# A nanobody against an SH3 domain-containing protein

The target is an SH3 domain-containing protein, with this sequence: MRSVVWGRGAVVAALSAGALALATGSASAAAAIPVTTDFGPSVYRTAHTRDGKVGVLDLRAGDSIVADCWDRGDNINNRGNVWYHTLSERYGTSIGQELFVEGWTYGAYIDGNQAFHEGTVPEC

The starting design is a 116-residue nanobody: QLQLVESGGGLVQAGGSLRLSCTASGSTIVMGWFRQGPGKEREFVAVINTDTGNTYYVDSVKGRFTISRDNAKNTLYLQMNSLKSEDTAVYYCAAILKGGDDHFYWGKGTRVTVSS

The two are predicted to dock like this:
């Protein structure tokens, strides 16, 4: 880590990787977070379910997401208000592909908020 | 049980178009297209959520292929335009049964050959 970044969500220049398509990465570390529950979480447009899903297929145990931060949103079934800002869906059990779908996933339904508790991703 | 029957494959010249169809025997929550080219692993092409209408395409077909569904006929389509030799493959319809166990059912496939 070379630079100090003030502010939230700031992005440092990605440096090399072939397709500069990766150059738009987040300044915060993006991490793969395994789906470890069977709730069937979805990717939503915002951290509020009323704003609708943008994901194509609900996730299952054996899938994962790539996320870069967490923030607060709806509290579903009293399981907390932690949501992961999601950059992609990785389907290990159905499609077998990574779909680049940006949105928000409910942390309790992804991994029981384990990544949040372990500090895997920062607060946005 | 879900049955999927594809049709519409054939031989077409590069730059041409084809439309694939897939009729499902039951209600689905997701339908899509995969393909397997000669000597390659099966790869994702496009998918549609049958409730929300949300779609996703692999980058190599964006702008050239359009996935759509006719709810009344329970039929999935793939309109393939500006075809390239790299699109030569067996195309498989895939779907997840509504109320099922969340795995894909697969059709038998329809062959698309793009000649120069």
């Amino acid at each position: 880590m070379r630079s100090v970044v003030w502010g939230r969500g700031a992005v440092v220049a990605a440096l090399s990787a072939g397709a500069l398509a990766l150059a738009t990465g987040s300044a915060s570390a993006a991490a793969a977070i395994p789906v470890t529950t069977d709730f069937g979480p979805s990717v939503y447009r915002t951290a509020h379910t009323r704003d609708g899903k943008v994901g194509v297929l609900d996730l299952r145990a054996g899938d994962s997401i790539v996320a870069d931060c967490w923030d607060r949103g709806d509290n579903i079934n009293n399981r907390g208000n932690v949501w992961y800002h999601t950059l992609s869906e990785r389907y290990g059990t159905s499609i077998g592909q990574e779909l680049f779908v940006e949105g928000w996933t409910y942390g309790a339904y992804i991994d029981g908020n384990q990544a949040f508790h372990e500090g895997t991703v920062p607060e946005c | 049980q879900l049955q999927l029957v594809e049709s519409g494959g054939g031989l077409v010249q590069a730059g041409g178009s084809l439309r694939l169809s897939c009729t499902a025997s039951g209600s689905t929550i997701v339908m899509g297209w995969f393909r397997q080219g000669p000597g390659k692993e099966r790869e994702f092409v496009a998918v549609i959520n049958t409730d929300t209408g949300n779609t996703y395409y692999v980058d190599s077909v964006k702008g050239r292929f359009t996935i759509s569904r006719d709810n009344a006929k329970n039929t999935l389509y793939l309109q393939m335009n500006s075809l390239k030799s790299e699109d030569t493959a067996v195309y498989y319809c895939a779907a997840i049964l509504k109320g099922g166990d969340d795995h894909f059912y697969w059709g038998k496939g329809t062959r698309v050959t793009v000649s120069s």

All structures and binding outcomes here are computed, and none comes from measurement. Numbering runs sequentially along each chain, without an antibody scheme, and residues are the binder's unless marked as the target's.

The nanobody sits across target loops and a stretch of strand. N49 and N54 hydrogen-bond to loop backbone, while V47 rests on target V56, and V30 and I96 on target L57. Y56 lies along target L99, F100 and V101. F44 meets target I95 and Q97, F104 covers target S94 and I95, and D102 leans on target R60. Each candidate is compared with the parent sequence, the best design so far.

## N54Y/Y56W

After N54Y/Y56W, the binder is predicted to lose much affinity. In the parent sequence, N54 hydrogen-bonds to the backbone of target K53 and G55, and Y56 to that of target F100. The candidate has no reliable pose, perhaps because larger rings obstruct this close approach.

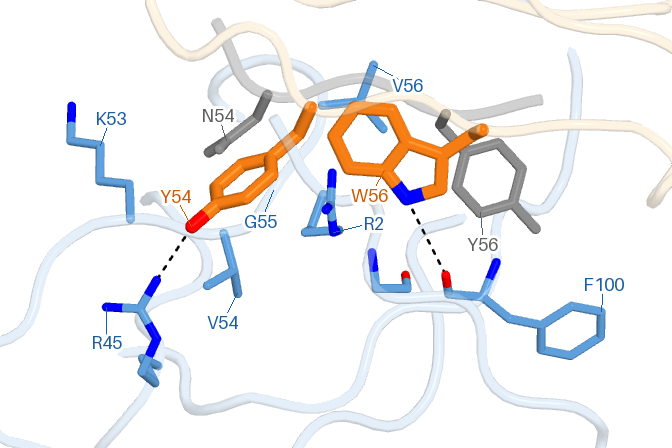
N54Y/Y56W near target K53, G55 and F100, with old side chains gray, new ones orange and target residues blue. Here and below, any dashes link polar atoms that lie close in one sampled model; only those that persist from model to model count as bonds in the text.

## K98R/D102T

Taken as a pair, K98R/D102T appears binding-neutral in the prediction. Neither residue at 98 holds a lasting target contact, and T102 stays against target R60, adding a hydrogen bond. A small polar group seems to serve here, but the pair is not kept.

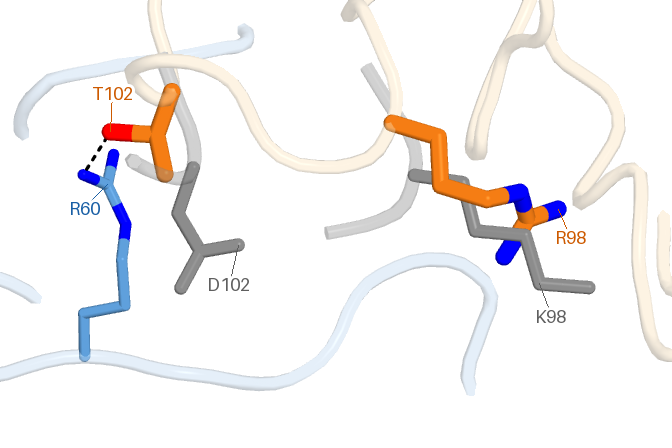
K98R/D102T with target R60.

## V30L/V47Y/Y56V

With V30L/V47Y/Y56V, predicted affinity is greatly diminished, and no dependable pose emerges. The valines against target L57 and V56 both grow, while position 56 loses its ring. Crowding and lost strand contact are both plausible causes.

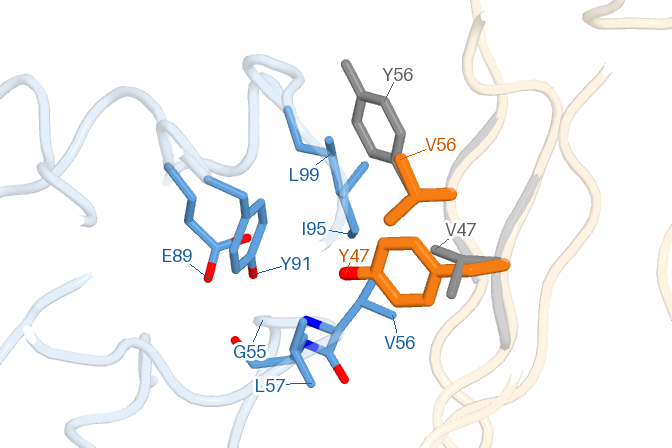
V47Y and Y56V laid onto the parent pose, near target V56, L57 and L99.

## N54W/F104E

The main point about N54W/F104E is that it sharply weakens the modelled interaction. The pose is uncertain, but the mutations remove a backbone-binding amide and put a charge where phenylalanine covered nonpolar target I95. Either could be costly.

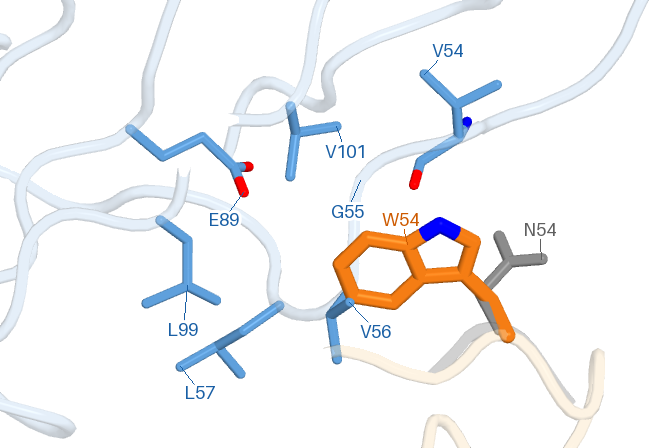
N54W laid onto the parent pose, near target V54, G55 and V56.

## N49M/Y56F/I96L

Next is N49M/Y56F/I96L, and computed affinity is far worse. Methionine cannot reproduce the amide of N49, the residue bonded to the backbone of target V56. With no trustworthy pose, that loss cannot be separated from the two conservative mutations.

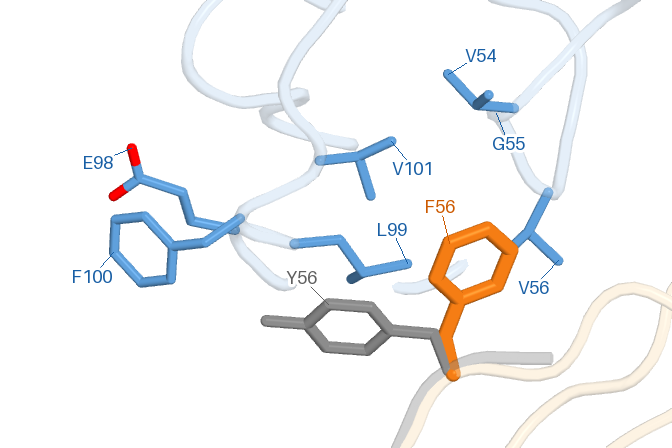
Y56F laid onto the parent pose, near target L99, F100 and V101.

## N49F/N54I/H103Q

After N49F/N54I/H103Q, the binder is expected to lose affinity, and its placement is unresolved. H103 has no stable contact to lose, so suspicion falls on replacing both asparagines with side chains unable to hydrogen-bond to the target loop.

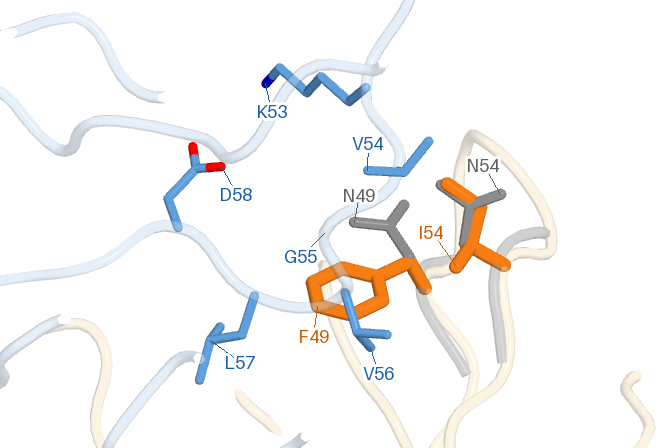
N49F and N54I laid onto the parent pose, along target K53 to D58.

## N49S/F104Y

Taken together, N49S/F104Y appears to strongly disfavor predicted binding. Serine may be too short to reach the backbone of target V56, and a hydroxyl may suit target I95 poorly. No reliable pose is available to test either idea.

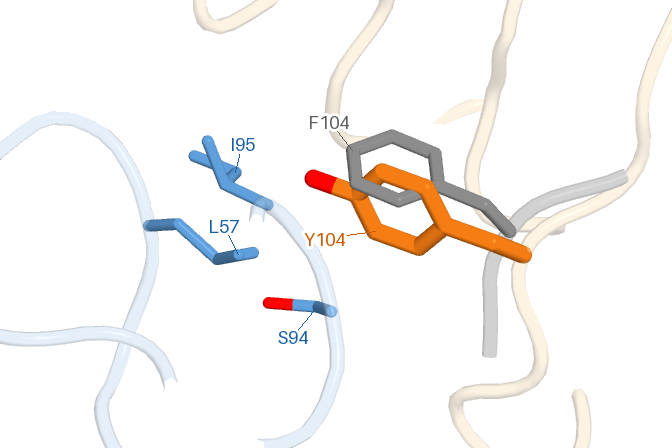
F104Y laid onto the parent pose, near target L57, S94 and I95.

## D102L/F104W

For D102L/F104W, modelled affinity is diminished and the pose is uncertain. Leucine removes the acid beside target R60, and tryptophan may be too broad for the site on target S94 and I95.

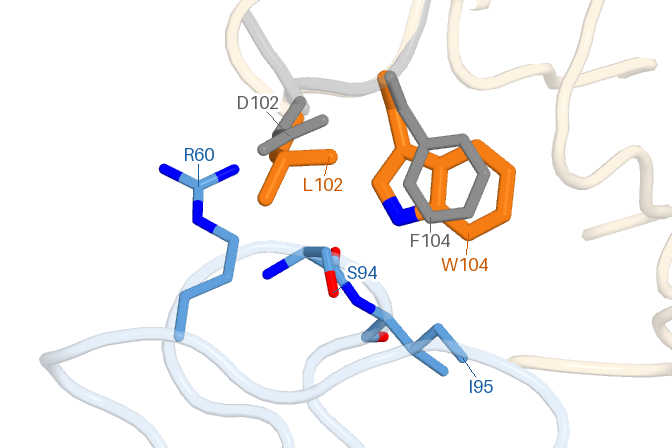
D102L/F104W laid onto the parent pose, near target R60, S94 and I95.

## N49I/N54Q/D102L

What matters about N49I/N54Q/D102L is that it greatly weakens the predicted interaction. No clear pose remains. Besides the acid lost near target R60, one loop-binding amide disappears and the other lengthens, which may spoil the hydrogen-bond geometry.

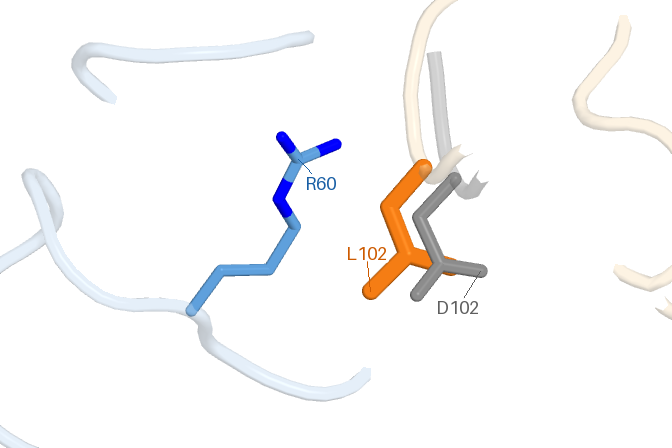
D102L laid onto the parent pose, beside target R60.

## G100D/D101Y/H103S

Next comes G100D/D101Y/H103S, and predicted affinity improves. Where D101 only grazed target R60, Y101 packs against it, as aromatic rings often do with arginine. The pose shifts, D102 forms a salt bridge with that arginine, and F104 leaves target S94. Positions 100 and 103 still make no lasting contact, though they could shape the binder's loop, so tyrosine cannot take sole credit. This candidate becomes the parent sequence.

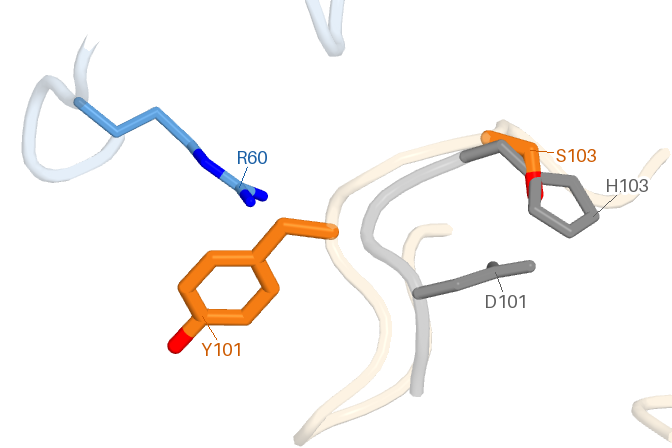
D101Y and H103S with target R60, the old binder laid onto the new pose.

## N54S/D102R

After N54S/D102R, the binder is predicted to suffer a large loss in affinity, with no settled pose. Serine may fall short of target K53 and G55, and arginine replaces the salt-bridge partner of target R60 with a like charge.

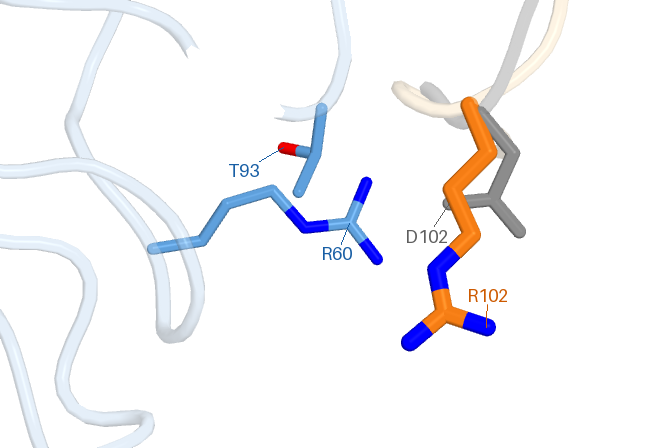
D102R laid onto the parent pose, near target R60 and T93.

## N49L/N54T

On its own, the pair N49L/N54T appears to disfavor modelled binding heavily. The candidate cannot be placed reliably. Since only the asparagines change, at least one seems important, probably through hydrogen bonds to the target loop's backbone.

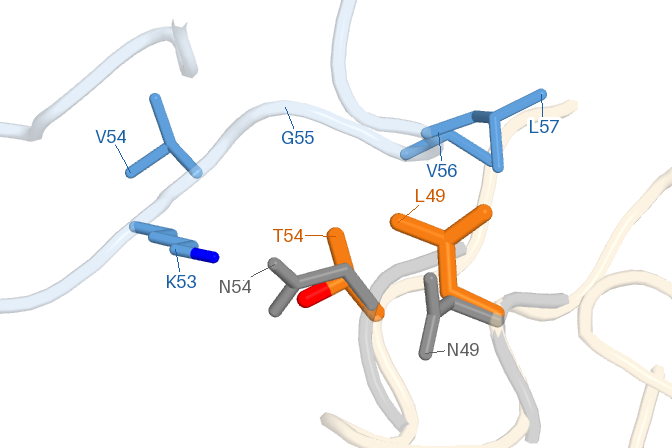
N49L/N54T laid onto the parent pose, along target K53 to L57.

## I29L/N54L/D102Y

With I29L/N54L/D102Y, computed affinity is diminished. In a shifted pose, L29 keeps the contact with target L57 and F104 regains target S94. L54 touches target K53 and V54 but loses the backbone hydrogen bonds, while Y102 trades the salt bridge to target R60 for a hydrogen bond and packing. The new contacts apparently fail to repay the polar ones lost.

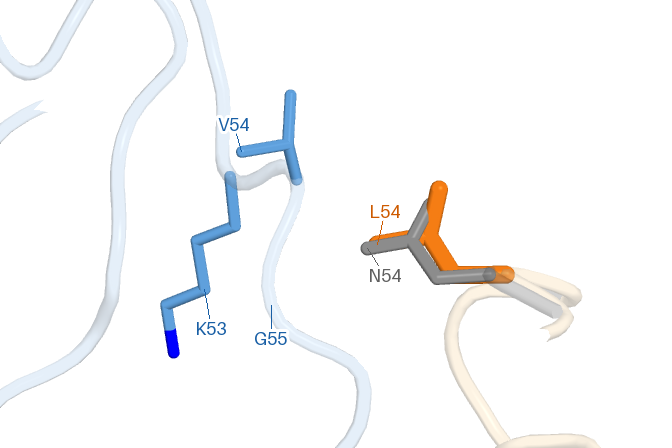
N54L beside target K53, V54 and G55.

## Y101P/D102R

The key to Y101P/D102R is that it severely weakens the predicted interaction. The pose shifts, and a backbone hydrogen bond from P101 replaces the ring's packing on target R60. R102 brings positive charge close to that same arginine. Repulsion and the missing ring probably outweigh the renewed contact of F104 with target S94.

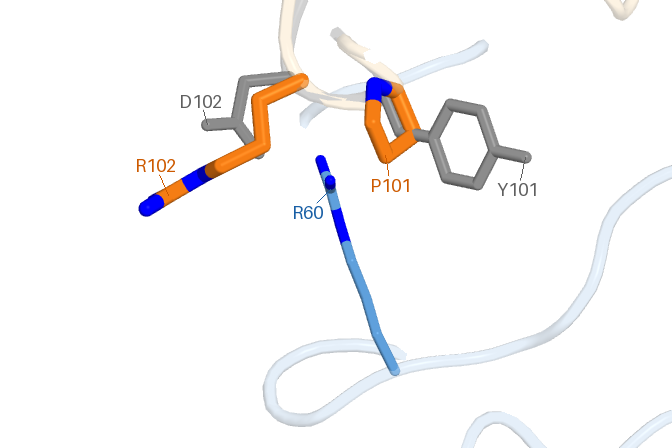
Y101P/D102R beside target R60, the old binder laid onto the new pose.

## Y56N/D102L

Y56N/D102L follows, and modelled affinity improves. N56 keeps the contact with target L99 and the hydrogen bond to target F100's backbone, but packs less widely. L102 gives up the salt bridge and only brushes target R60, T93 and S94. As the pose shifts, I96 reaches target S94 and Y101 stops packing against target R60. These contacts, mostly losses, do not explain the gain. Both mutations are carried forward.

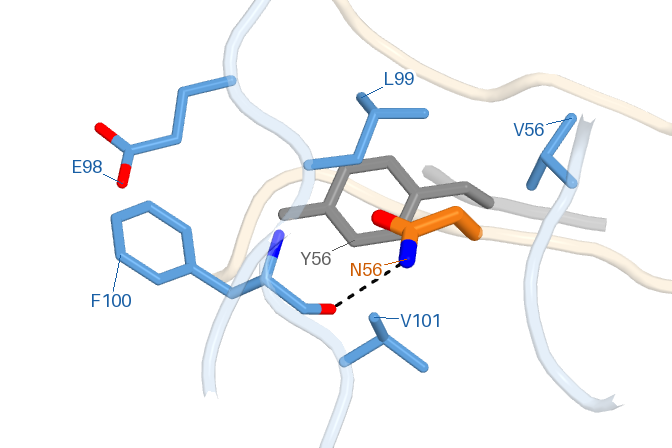
Y56N near target L99, F100 and V101.

## N56W/Y101Q

After N56W/Y101Q, the binder is expected to show far lower affinity, and its pose is unreliable. Glutamine could in principle keep the backbone hydrogen bond from position 101 to target R60. Tryptophan at 56 accompanies a large loss for the second time, suggesting too much bulk beside the target strand.

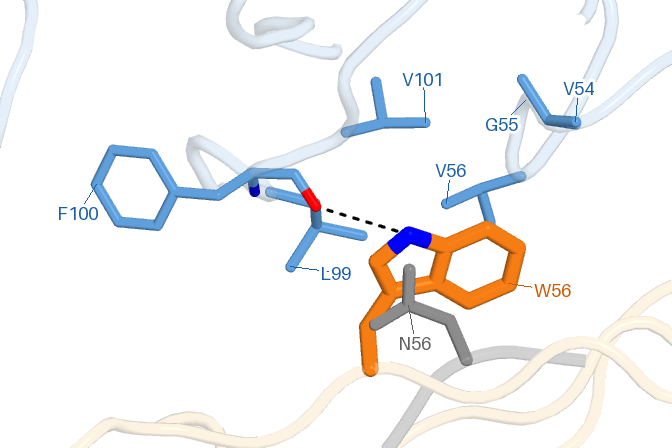
N56W near target V56, L99 and F100.

## V30I/V47Y

Taken together, V30I/V47Y appears to disfavor computed binding strongly, leaving no convincing pose. Both valines again grow, which suggests little spare room around target V56 and L57, although neither mutation is tested alone.

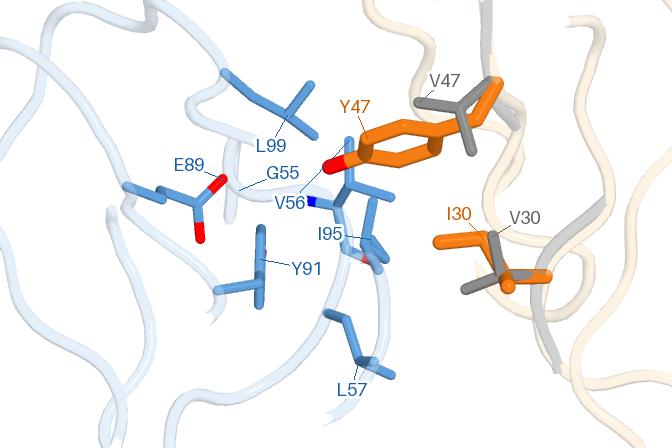
V30I/V47Y laid onto the parent pose, near target V56, L57 and I95.

## I96L/L102D

For I96L/L102D, predicted affinity is greatly improved. L96 keeps the contact with target S94. D102 restores the salt bridge to target R60 and adds a backbone-to-backbone hydrogen bond with target S94, while Y101 settles back against the arginine. Charge pairing is the likeliest explanation, though leucine may help the fit. Both mutations join the parent sequence.

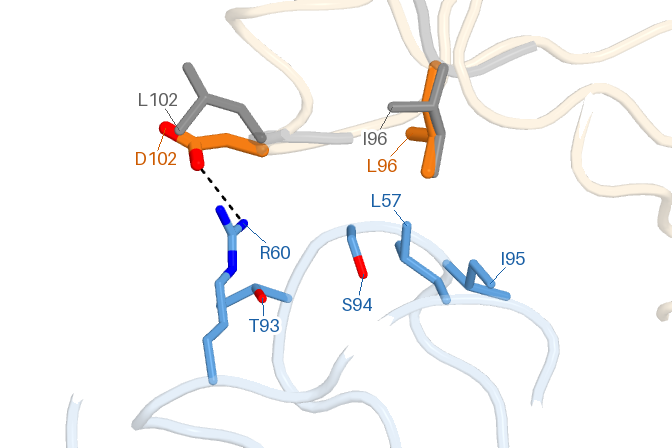
I96L/L102D near target R60, T93 and S94.

## Y101L/D102G/F104L

The point about Y101L/D102G/F104L is that it weakens the modelled interaction. L101 retains target R60 but loses the tyrosine's contact with target L57, and L104 still meets target I95. G102 loses both the salt bridge and the backbone hydrogen bond, plausibly the larger cost. The parent sequence stands.

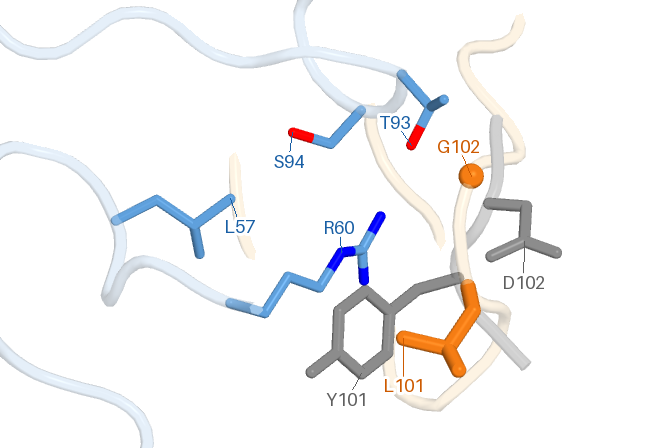
Y101L and D102G near target L57, R60 and S94.

## The final design

The best design carries Y56N/I96L/G100D/D101Y/H103S: QLQLVESGGGLVQAGGSLRLSCTASGSTIVMGWFRQGPGKEREFVAVINTDTGNTNYVDSVKGRFTISRDNAKNTLYLQMNSLKSEDTAVYYCAALLKGDYDSFYWGKGTRVTVSS

It is predicted to bind far better than the starting design, and its interface is modelled with confidence.

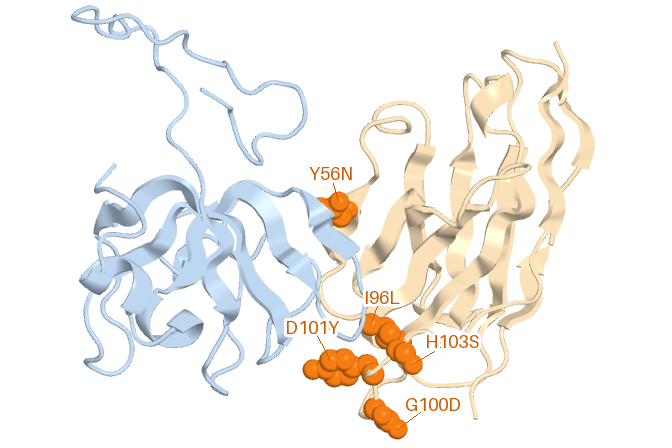
The final complex, with the target pale blue, the binder pale orange and side chains that differ from the start as orange spheres.

## What this target wants

The predictions favor asparagines at binder positions 49 and 54, bonded to the backbone of target K53, G55 and V56, and another at 56, bonded to the backbone of target F100. Around target R60, they favor a tyrosine at 101 for packing and an aspartate at 102 for a salt bridge, although threonine and leucine at 102 are tolerated in some combinations.

The favored nonpolar contacts come from valines at 30 and 47 against target L57 and V56, leucine at 96 against target S94, and phenylalanine at 104 against target I95. F34 and F44 cover target Q97.

Because every candidate combines mutations, the warnings are inferences. The predictions argue against replacing N49, N54 or F104, enlarging V30 and V47, putting tryptophan at 56, or facing target R60 with a positive charge at 102.